# A minibinder for the helical site of Adeh_2184

The target is Adeh_2184, a probable transcriptional regulatory protein from Anaeromyxobacter dehalogenans. Its site combines an N-terminal helical stretch, rich in aromatic, methionine and basic side chains, with a nearby loop and the charged helix that follows it.

Target sequence: MGRIFETRKATMFARWNKMAKAFTRISKDIAIAVKGGGPNPDNNPALRRVLQNARHLNMPKDKVEAAIKRASGQDQQAYEVVVYEGYAPHGVAVMVETATDNVVRTVANVRMHFKNNGGNMGNTGSVAFQFRRMGVFRLAPEGIDQDALELDLIDHGLEEMGESTGEKGEKVLVIRCAFESFGQLQAALEQRKLNVLSSESEYVAQTPVQLPEEQAREVLELVDALEQDEDVQHVFHNLA

Starting binder, 75 residues: SRPKFKTLKELLDYGYRDFMESAREHGMPEEEAERLFQYFLELGRKFYDDNDSSPEFLDMYLDMYLEFMEFAFGL

This is the structural model for those sequences.
Amino acid sequence: MGRIFETRKATMFARWNKMAKAFTRISKDIAIAVKGGGPNPDNNPALRRVLQNARHLNMPKDKVEAAIKRASGQDQQAYEVVVYEGYAPHGVAVMVETATDNVVRTVANVRMHFKNNGGNMGNTGSVAFQFRRMGVFRLAPEGIDQDALELDLIDHGLEEMGESTGEKGEKVLVIRCAFESFGQLQAALEQRKLNVLSSESEYVAQTPVQLPEEQAREVLELVDALEQDEDVQHVFHNLA
Amino acid sequence: SRPKFKTLKELLDYGYRDFMESAREHGMPEEEAERLFQYFLELGRKFYDDNDSSPEFLDMYLDMYLEFMEFAFGL
């Protein structure tokens, strides 16, 4: 009973910590969006995307509103977005997007995570060529004529459309564009009043790497270590 | 039925009494029960500001408490 109790405690803690970290990521995204375009969502497309993501994660509205107010204040912390690059074990390329108020701390910690988990941090540009920066929209597929939508959105920057599975096993329609077209495609989706669940920029691997399970586990240990870091927003990699 | 609260303090006071009662009913030593409830409070600090009392936040926090009860006692 004692060992089962400790395992269940660790599982519950991991779920809560994951939720708390997700809310922290959204709060940082709000601060960045407000600094870039102001606190009024009507005039700030980046903020509208972040608010949409907050709703999808069920972040309480009062916490969202408080984050906007803090980001509008004179004494609010400025976050800098810095992307680090490196290799995981077995030649897997890794991109680490951070939002930090202390770049010296962040670079030291990210380098340590790479070293401690069998990888090595590289210079800027060392693996970026293996990825393409894209705008990625996830939609509820119900009531959507996908063939008609694909044809319609091509003129608005759509490059890829396909179905995927969400975290709860539900069907999700995934739409991608070049990052330069992110705002254009967002406006087109908003004009059509489609139910957009989330909107993110991502580094999408151009050529995925296939690994045996044992080797993939080693890579994912590094990815997990990076994702636990308080300064890390997203980790992208080319493991399939 | 699901209890309702106006403030975080009210929720936490209820949660403490409810947890300690369930601990006694399940034969958990009082000192262990106190330590475990403090652990729940420590984890919960990641989610609240001193000002949090909105119904939406309180519902989220109550869900966390009920998950904690299920973890501790299978309730």

All structures and binding effects here come from computation, not from measurement.

The binder meets the site with helix 2, helix 3 and the loop between them. Each step mutates the template, meaning the best design so far, and is compared with it. Mutations always refer to the binder.

## The flanks of the interface

Step 1. What does p.Tyr39Arg + p.Phe57Ala do? In helix 2, Tyr39 rests on target Lys9 and Phe13; in helix 3, Phe57 grazes target Pro60 and Lys63.

Prediction: The pair underperforms in silico and is dropped. No reliable pose emerges, so contacts cannot show which mutation is responsible.

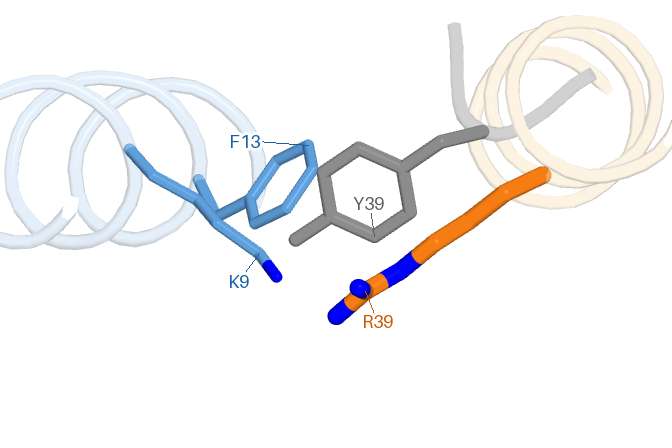
p.Tyr39Arg near target Lys9 and Phe13, with the old side chain gray, the new one orange and target residues blue. The close-ups each come from a single predicted structure, whose polar contacts are dashed; only those that persist from model to model count as bonds in the text.

Step 2. How does p.Phe57Asp + p.Phe71Val fare? Phe57 makes only marginal contact, while Phe71, further along helix 3, lies against target Arg8 and Met12.

Prediction: The pair is predicted to strengthen binding and becomes the template. Val71 nestles among target Phe5, Arg8, Lys9 and Met12. Asp57 meets target Pro60 and hydrogen-bonds to the backbone of target Asp62, despite their like charges. Either the compact valine or the new hydrogen bond could account for the gain.

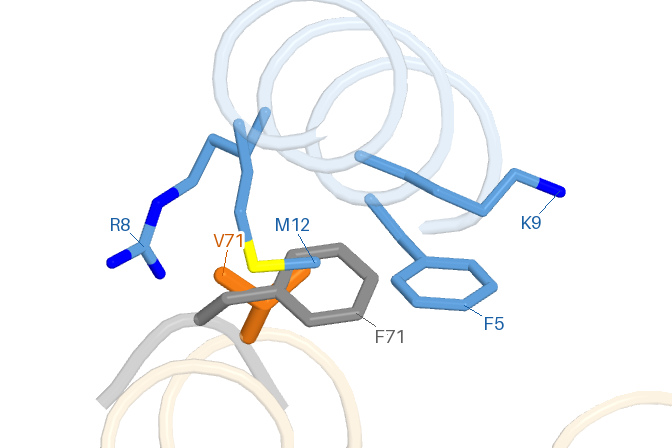
p.Phe71Val among target Phe5, Arg8, Lys9 and Met12.

## Along helix 3

Step 3. What follows from p.Met64Ile + p.Val71Tyr? Met64 touches target Trp16, and Val71 occupies the target patch running from Phe5 to Met12.

Prediction: Predicted affinity decreases sharply, and the template stays. The complex cannot be placed with confidence. Tyrosine may crowd the patch, or branched isoleucine may fit less well than flexible methionine.

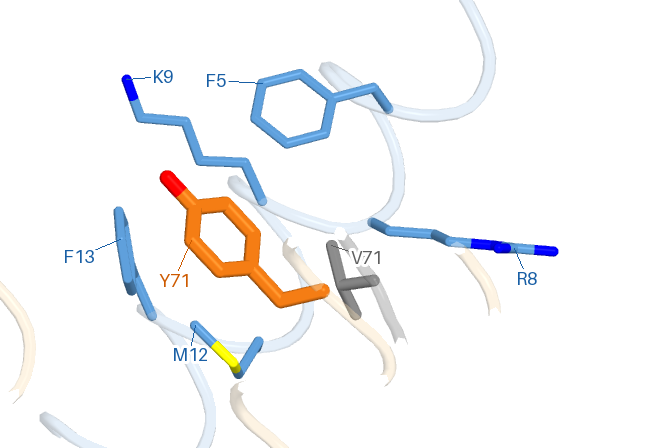
p.Val71Tyr with target Phe5, Arg8, Lys9, Met12 and Phe13.

Step 4. What about p.Glu70Gln + p.Val71Tyr? Glu70 forms a salt bridge with target Arg8, which binder Val71 also touches.

Prediction: This pair is computed to be strongly unfavorable, again without a dependable pose. Tyr71 is common to both steps and so is a suspect, although neutralizing Glu70 could also matter.

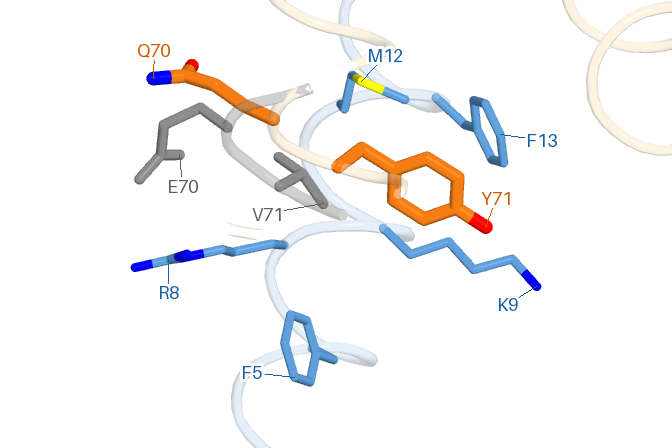
p.Glu70Gln + p.Val71Tyr with target Phe5, Arg8, Lys9, Met12 and Phe13.

Step 5. What is the effect of p.Asp57Arg + p.Glu67Trp? Asp57 contacts target Pro60 and Asp62. Glu67 touches target Met12, pairs with target Arg15 and hydrogen-bonds to target Trp16.

Prediction: The predicted effect is strongly negative, and the pose is uncertain. Removing two acids and adding an arginine plausibly suits this largely basic site poorly.

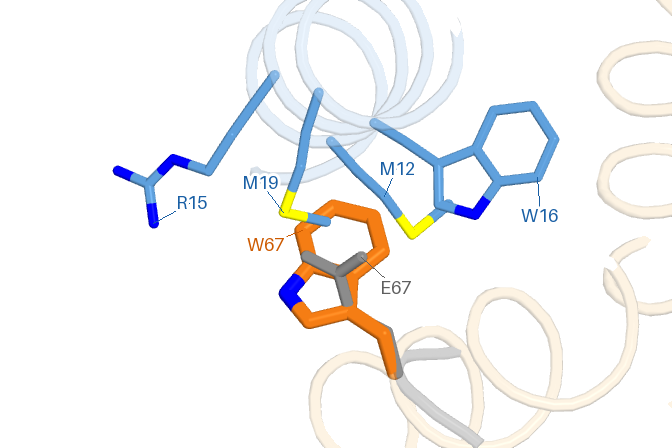
p.Glu67Trp near target Met12, Arg15, Trp16 and Met19, with the old binder overlaid on the new pose.

Step 6. How does p.Asp57Ser + p.Met64Phe compare? Asp57 bonds to the backbone of target Asp62, and Met64 leans on target Trp16.

Prediction: Predicted affinity is about level, so the template is retained. Ser57 only brushes target Pro60 and Lys63, while Phe64 reaches target Trp16 and Met19. Binder Glu70 loses its salt bridge. Added hydrophobic contact may offset the polar losses.

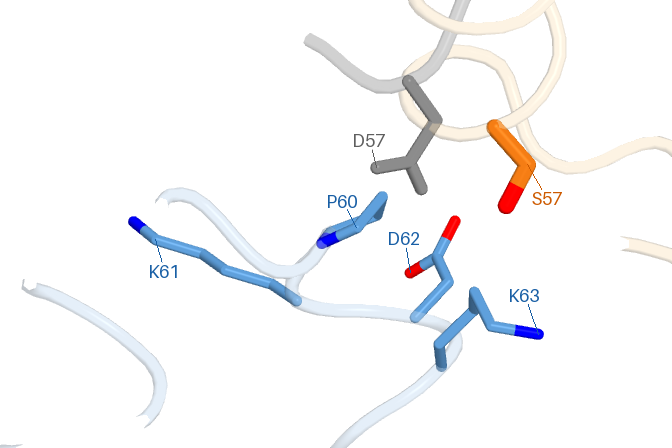
p.Asp57Ser beside target Pro60, Lys61, Asp62 and Lys63.

Step 7. What does p.Val71Ser do alone? Val71 contacts target Phe5, Arg8, Lys9 and Met12.

Prediction: Serine is predicted to weaken binding greatly, and no trustworthy pose results. This mutation isolates position 71. A small hydroxyl side chain probably cannot replace valine against a surface made of an aromatic ring, a methionine and the aliphatic stems of basic residues.

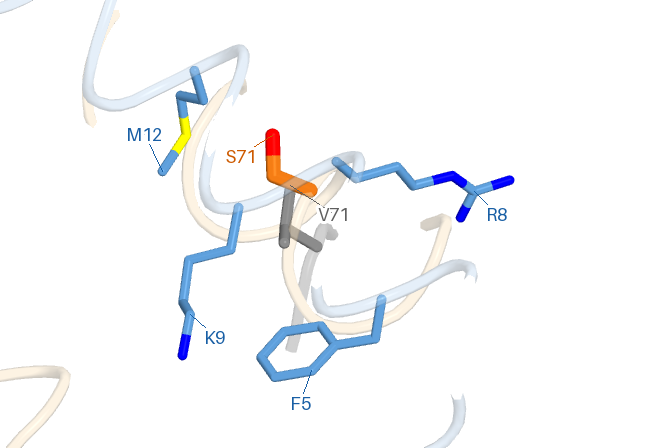
p.Val71Ser among target Phe5, Arg8, Lys9 and Met12.

Step 8. What happens with p.Glu56Asp + p.Glu67Tyr? Glu56 scarcely reaches target Lys61, whereas Glu67 engages target Met12, Arg15 and Trp16.

Prediction: The variant underperforms badly in silico, with its placement unresolved. As in step 5, an aromatic at 67 cannot form the salt bridge to target Arg15. That is a likely cause, though neither step changes Glu67 alone.

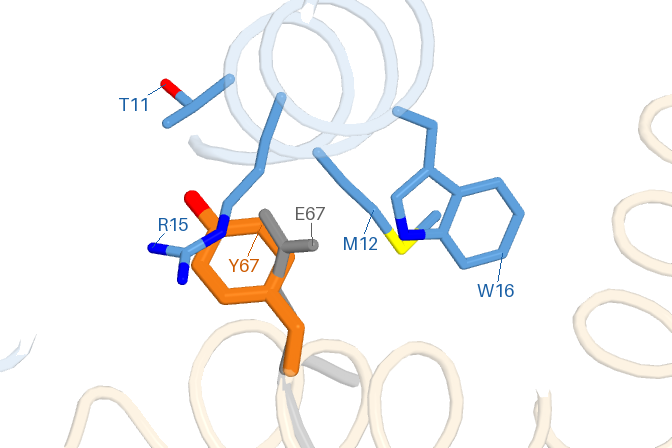
p.Glu67Tyr near target Thr11, Met12, Arg15 and Trp16, with the old binder overlaid on the new pose.

## Around target Trp16 and Lys63

Step 9. How does p.Phe47Val + p.Asp49Trp fare? Phe47, ending helix 2, covers target Trp16, Met19, Ala20 and Phe23. Asp49, in the loop, forms salt bridges with target Lys63 and Arg70.

Prediction: The pair is computed to be unfavorable and is set aside. Of that hydrophobic target patch, Val47 keeps only Ala20, while Trp49 lies against target Met19 and Lys63 with no charge to pair. Reduced coverage, lost salt bridges or both may be responsible.

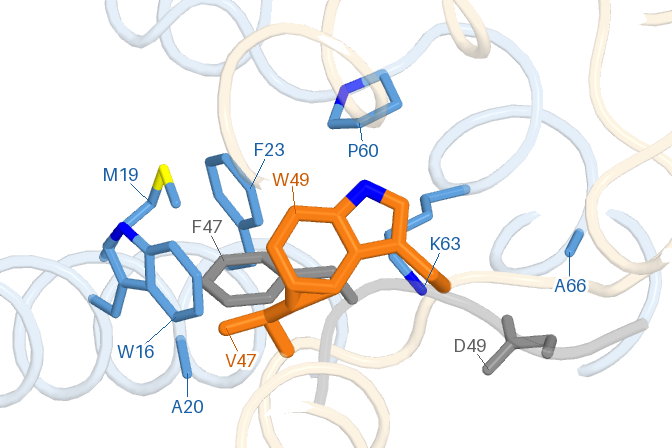
p.Phe47Val + p.Asp49Trp with target Trp16, Met19, Ala20, Phe23 and Lys63.

Step 10. What does p.Phe40Tyr change? Phe40, in helix 2, sits against target Trp16.

Prediction: The computed effect is roughly neutral, and Phe40 stays. Tyrosine keeps the same contact, suggesting that the ring does the work and the hydroxyl adds little.

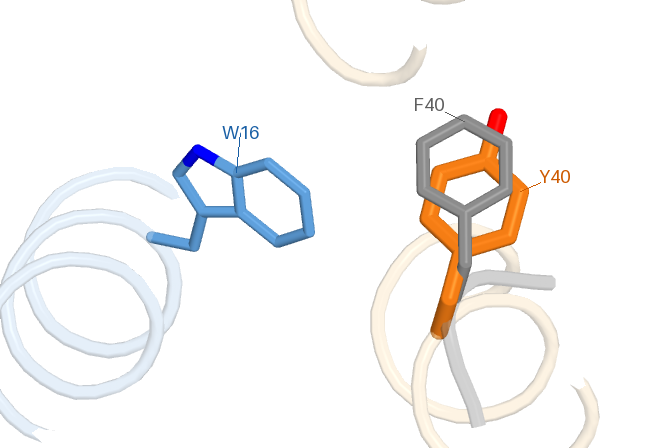
p.Phe40Tyr against target Trp16.

Step 11. What about p.Lys46His? Lys46, also in helix 2, hydrogen-bonds to target Asn17 and touches target Ala20.

Prediction: Predicted affinity decreases, so lysine is kept. His46 still meets target Ala20 but loses the hydrogen bond. Shorter and mostly uncharged, histidine may lack the reach or charge that suits this position.

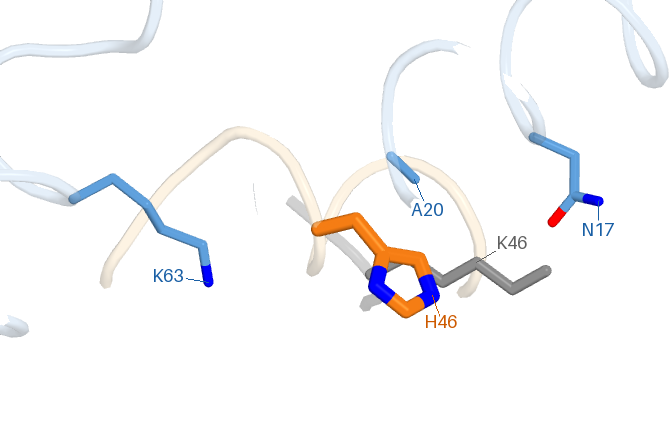
p.Lys46His near target Asn17, Ala20 and Lys63.

Step 12. What follows from p.Asp49Glu + p.Phe68Trp? Asp49 pairs with target Lys63 and Arg70; Phe68, in helix 3, skims target Met12 and Trp16.

Prediction: Modelled binding is essentially unchanged, and neither mutation is adopted. Glu49 keeps the bridge to target Lys63, and Trp68 contacts target Lys9, Met12 and Phe13. However, the bridges to target Arg70 and Arg8 disappear, so gains and losses may cancel.

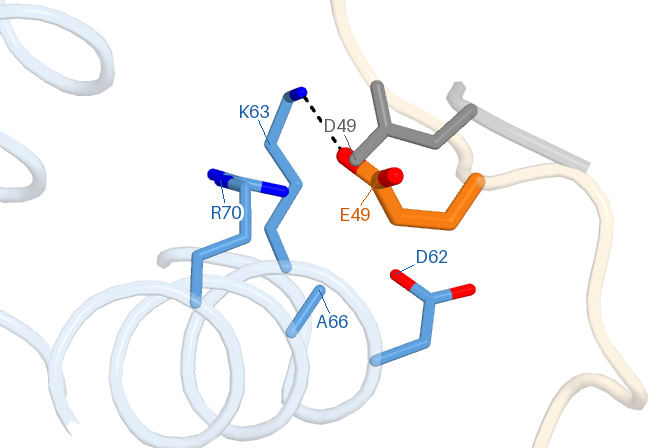
p.Asp49Glu with target Asp62, Lys63, Ala66 and Arg70.

Step 13. How does p.Met64Tyr + p.Glu70Ile compare? Met64 contacts target Trp16, and Glu70 pairs with target Arg8.

Prediction: The pair is predicted to weaken binding severely, leaving no credible pose. Step 6 tolerates both a ring at 64 and loss of that salt bridge, so a buried tyrosine hydroxyl or the isoleucine itself may be the problem.

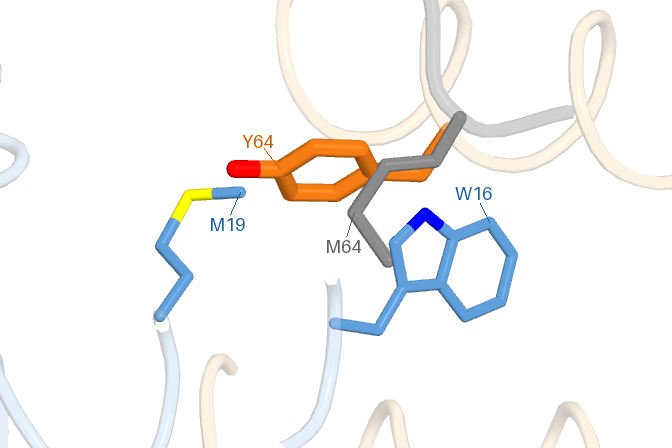
p.Met64Tyr beside target Trp16 and Met19.

Step 14. What does p.Phe47Ile do? In the template, still that of step 2, Phe47 spans target Trp16, Met19, Ala20 and Phe23, and its backbone bonds to target Lys63.

Prediction: Predicted affinity increases greatly, and this variant becomes the template. Ile47 contacts target Met19, Ala20 and Phe23, while target Lys63 now bonds to the backbones of binder Arg45 and Lys46. Isoleucine may let the helix seat better than phenylalanine does, while covering surface that valine misses.

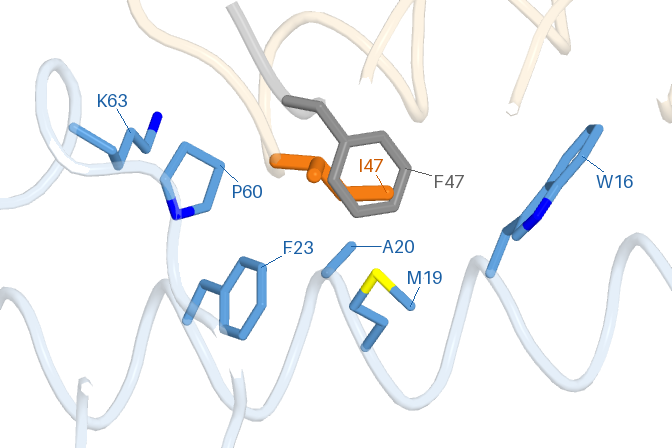
p.Phe47Ile with target Trp16, Met19, Ala20, Phe23, Pro60 and Lys63.

## Helix 2 and the connecting loop

Step 15. What is the effect of p.Lys46Met? Lys46 now touches target Ala20, bonds through its backbone to target Lys63 and forms a salt bridge with target Glu230.

Prediction: The predicted effect is slightly negative, so Lys46 remains. Methionine preserves those contacts except the salt bridge. Together with histidine's result, this suggests that a long, flexible chain helps and a positive tip adds a little more.

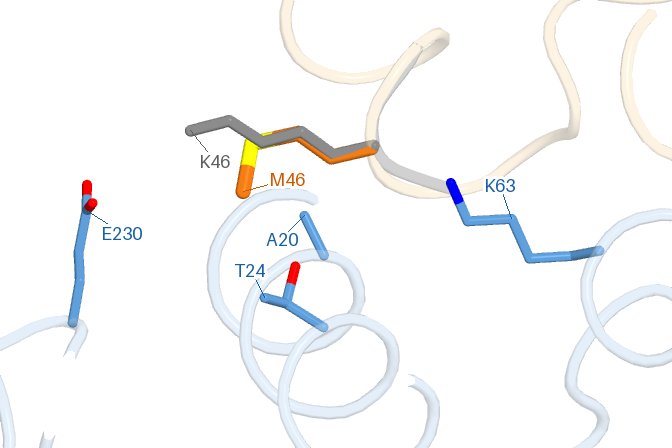
p.Lys46Met near target Ala20, Thr24, Lys63 and Glu230.

Step 16. What happens with p.Asp49Gly? In this template, Asp49 rests against target Asp62, Lys63 and Ala66.

Prediction: Computed affinity hardly moves, and the template stands. Gly49 only grazes target Lys63, while binder Ser54 gains a hydrogen bond to target Asp62. The loop appears able to compensate for the missing side chain.

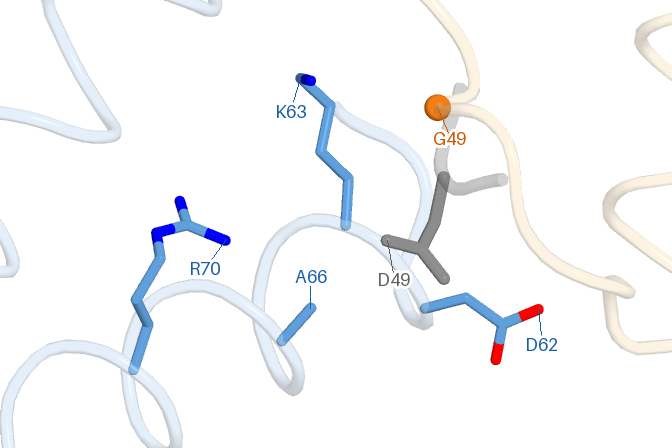
p.Asp49Gly with target Asp62, Lys63, Ala66 and Arg70.

Step 17. How does p.Tyr39Arg + p.Asp52Pro fare? Tyr39 lies on target Phe13, and loop residue Asp52 just reaches target Asp62.

Prediction: The pair slightly outperforms the template in silico and is carried forward. Arg39 keeps the contact with target Phe13, and Pro52 settles against target Asp62. Proline may stiffen the loop or relieve repulsion between acids, but its contribution is not isolated. Arg39, also present in step 1, is evidently tolerated in this setting.

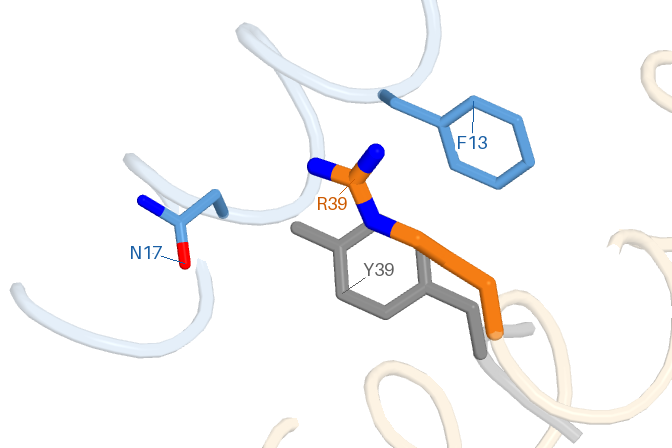
p.Tyr39Arg beside target Phe13 and Asn17.

## The interface as a whole

The best design carries p.Tyr39Arg + p.Phe47Ile + p.Asp52Pro + p.Phe57Asp + p.Phe71Val. It far outperforms the start in silico, and its interface is modelled with confidence.

Final sequence: SRPKFKTLKELLDYGYRDFMESAREHGMPEEEAERLFQRFLELGRKIYDDNPSSPEDLDMYLDMYLEFMEVAFGL

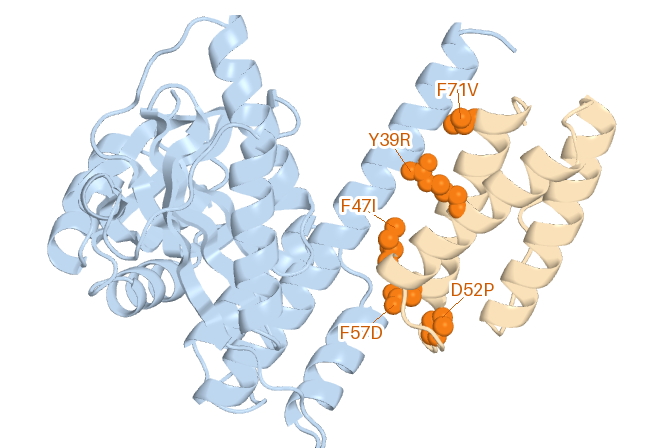
The final complex, with the target pale blue, the binder pale orange and side chains that differ from the start as orange spheres.

The predictions favor hydrophobic side chains matched in size to the target's N-terminal helical face. The clearest cases are isoleucine at binder position 47, against target Met19, Ala20 and Phe23, and a compact nonpolar residue such as valine at 71, beside target Met12. Between them, binder Phe40, Leu43, Met64 and Phe68 surround target Trp16, and the larger side chains tried there bring no net gain.

Around this core, the predictions favor lysine at binder position 46 and, on evidence from paired mutations, glutamate at 67 facing target Arg15. Binder Asp57 and Glu70 supply polar contacts whose individual value is less certain, while position 49 can do without a side chain.

The changes to avoid are serine at 71, histidine at 46 and, more mildly, methionine at 46. Paired mutations also caution against tyrosine at 71 or 64, aromatics at 67, and valine at 47 combined with tryptophan at 49.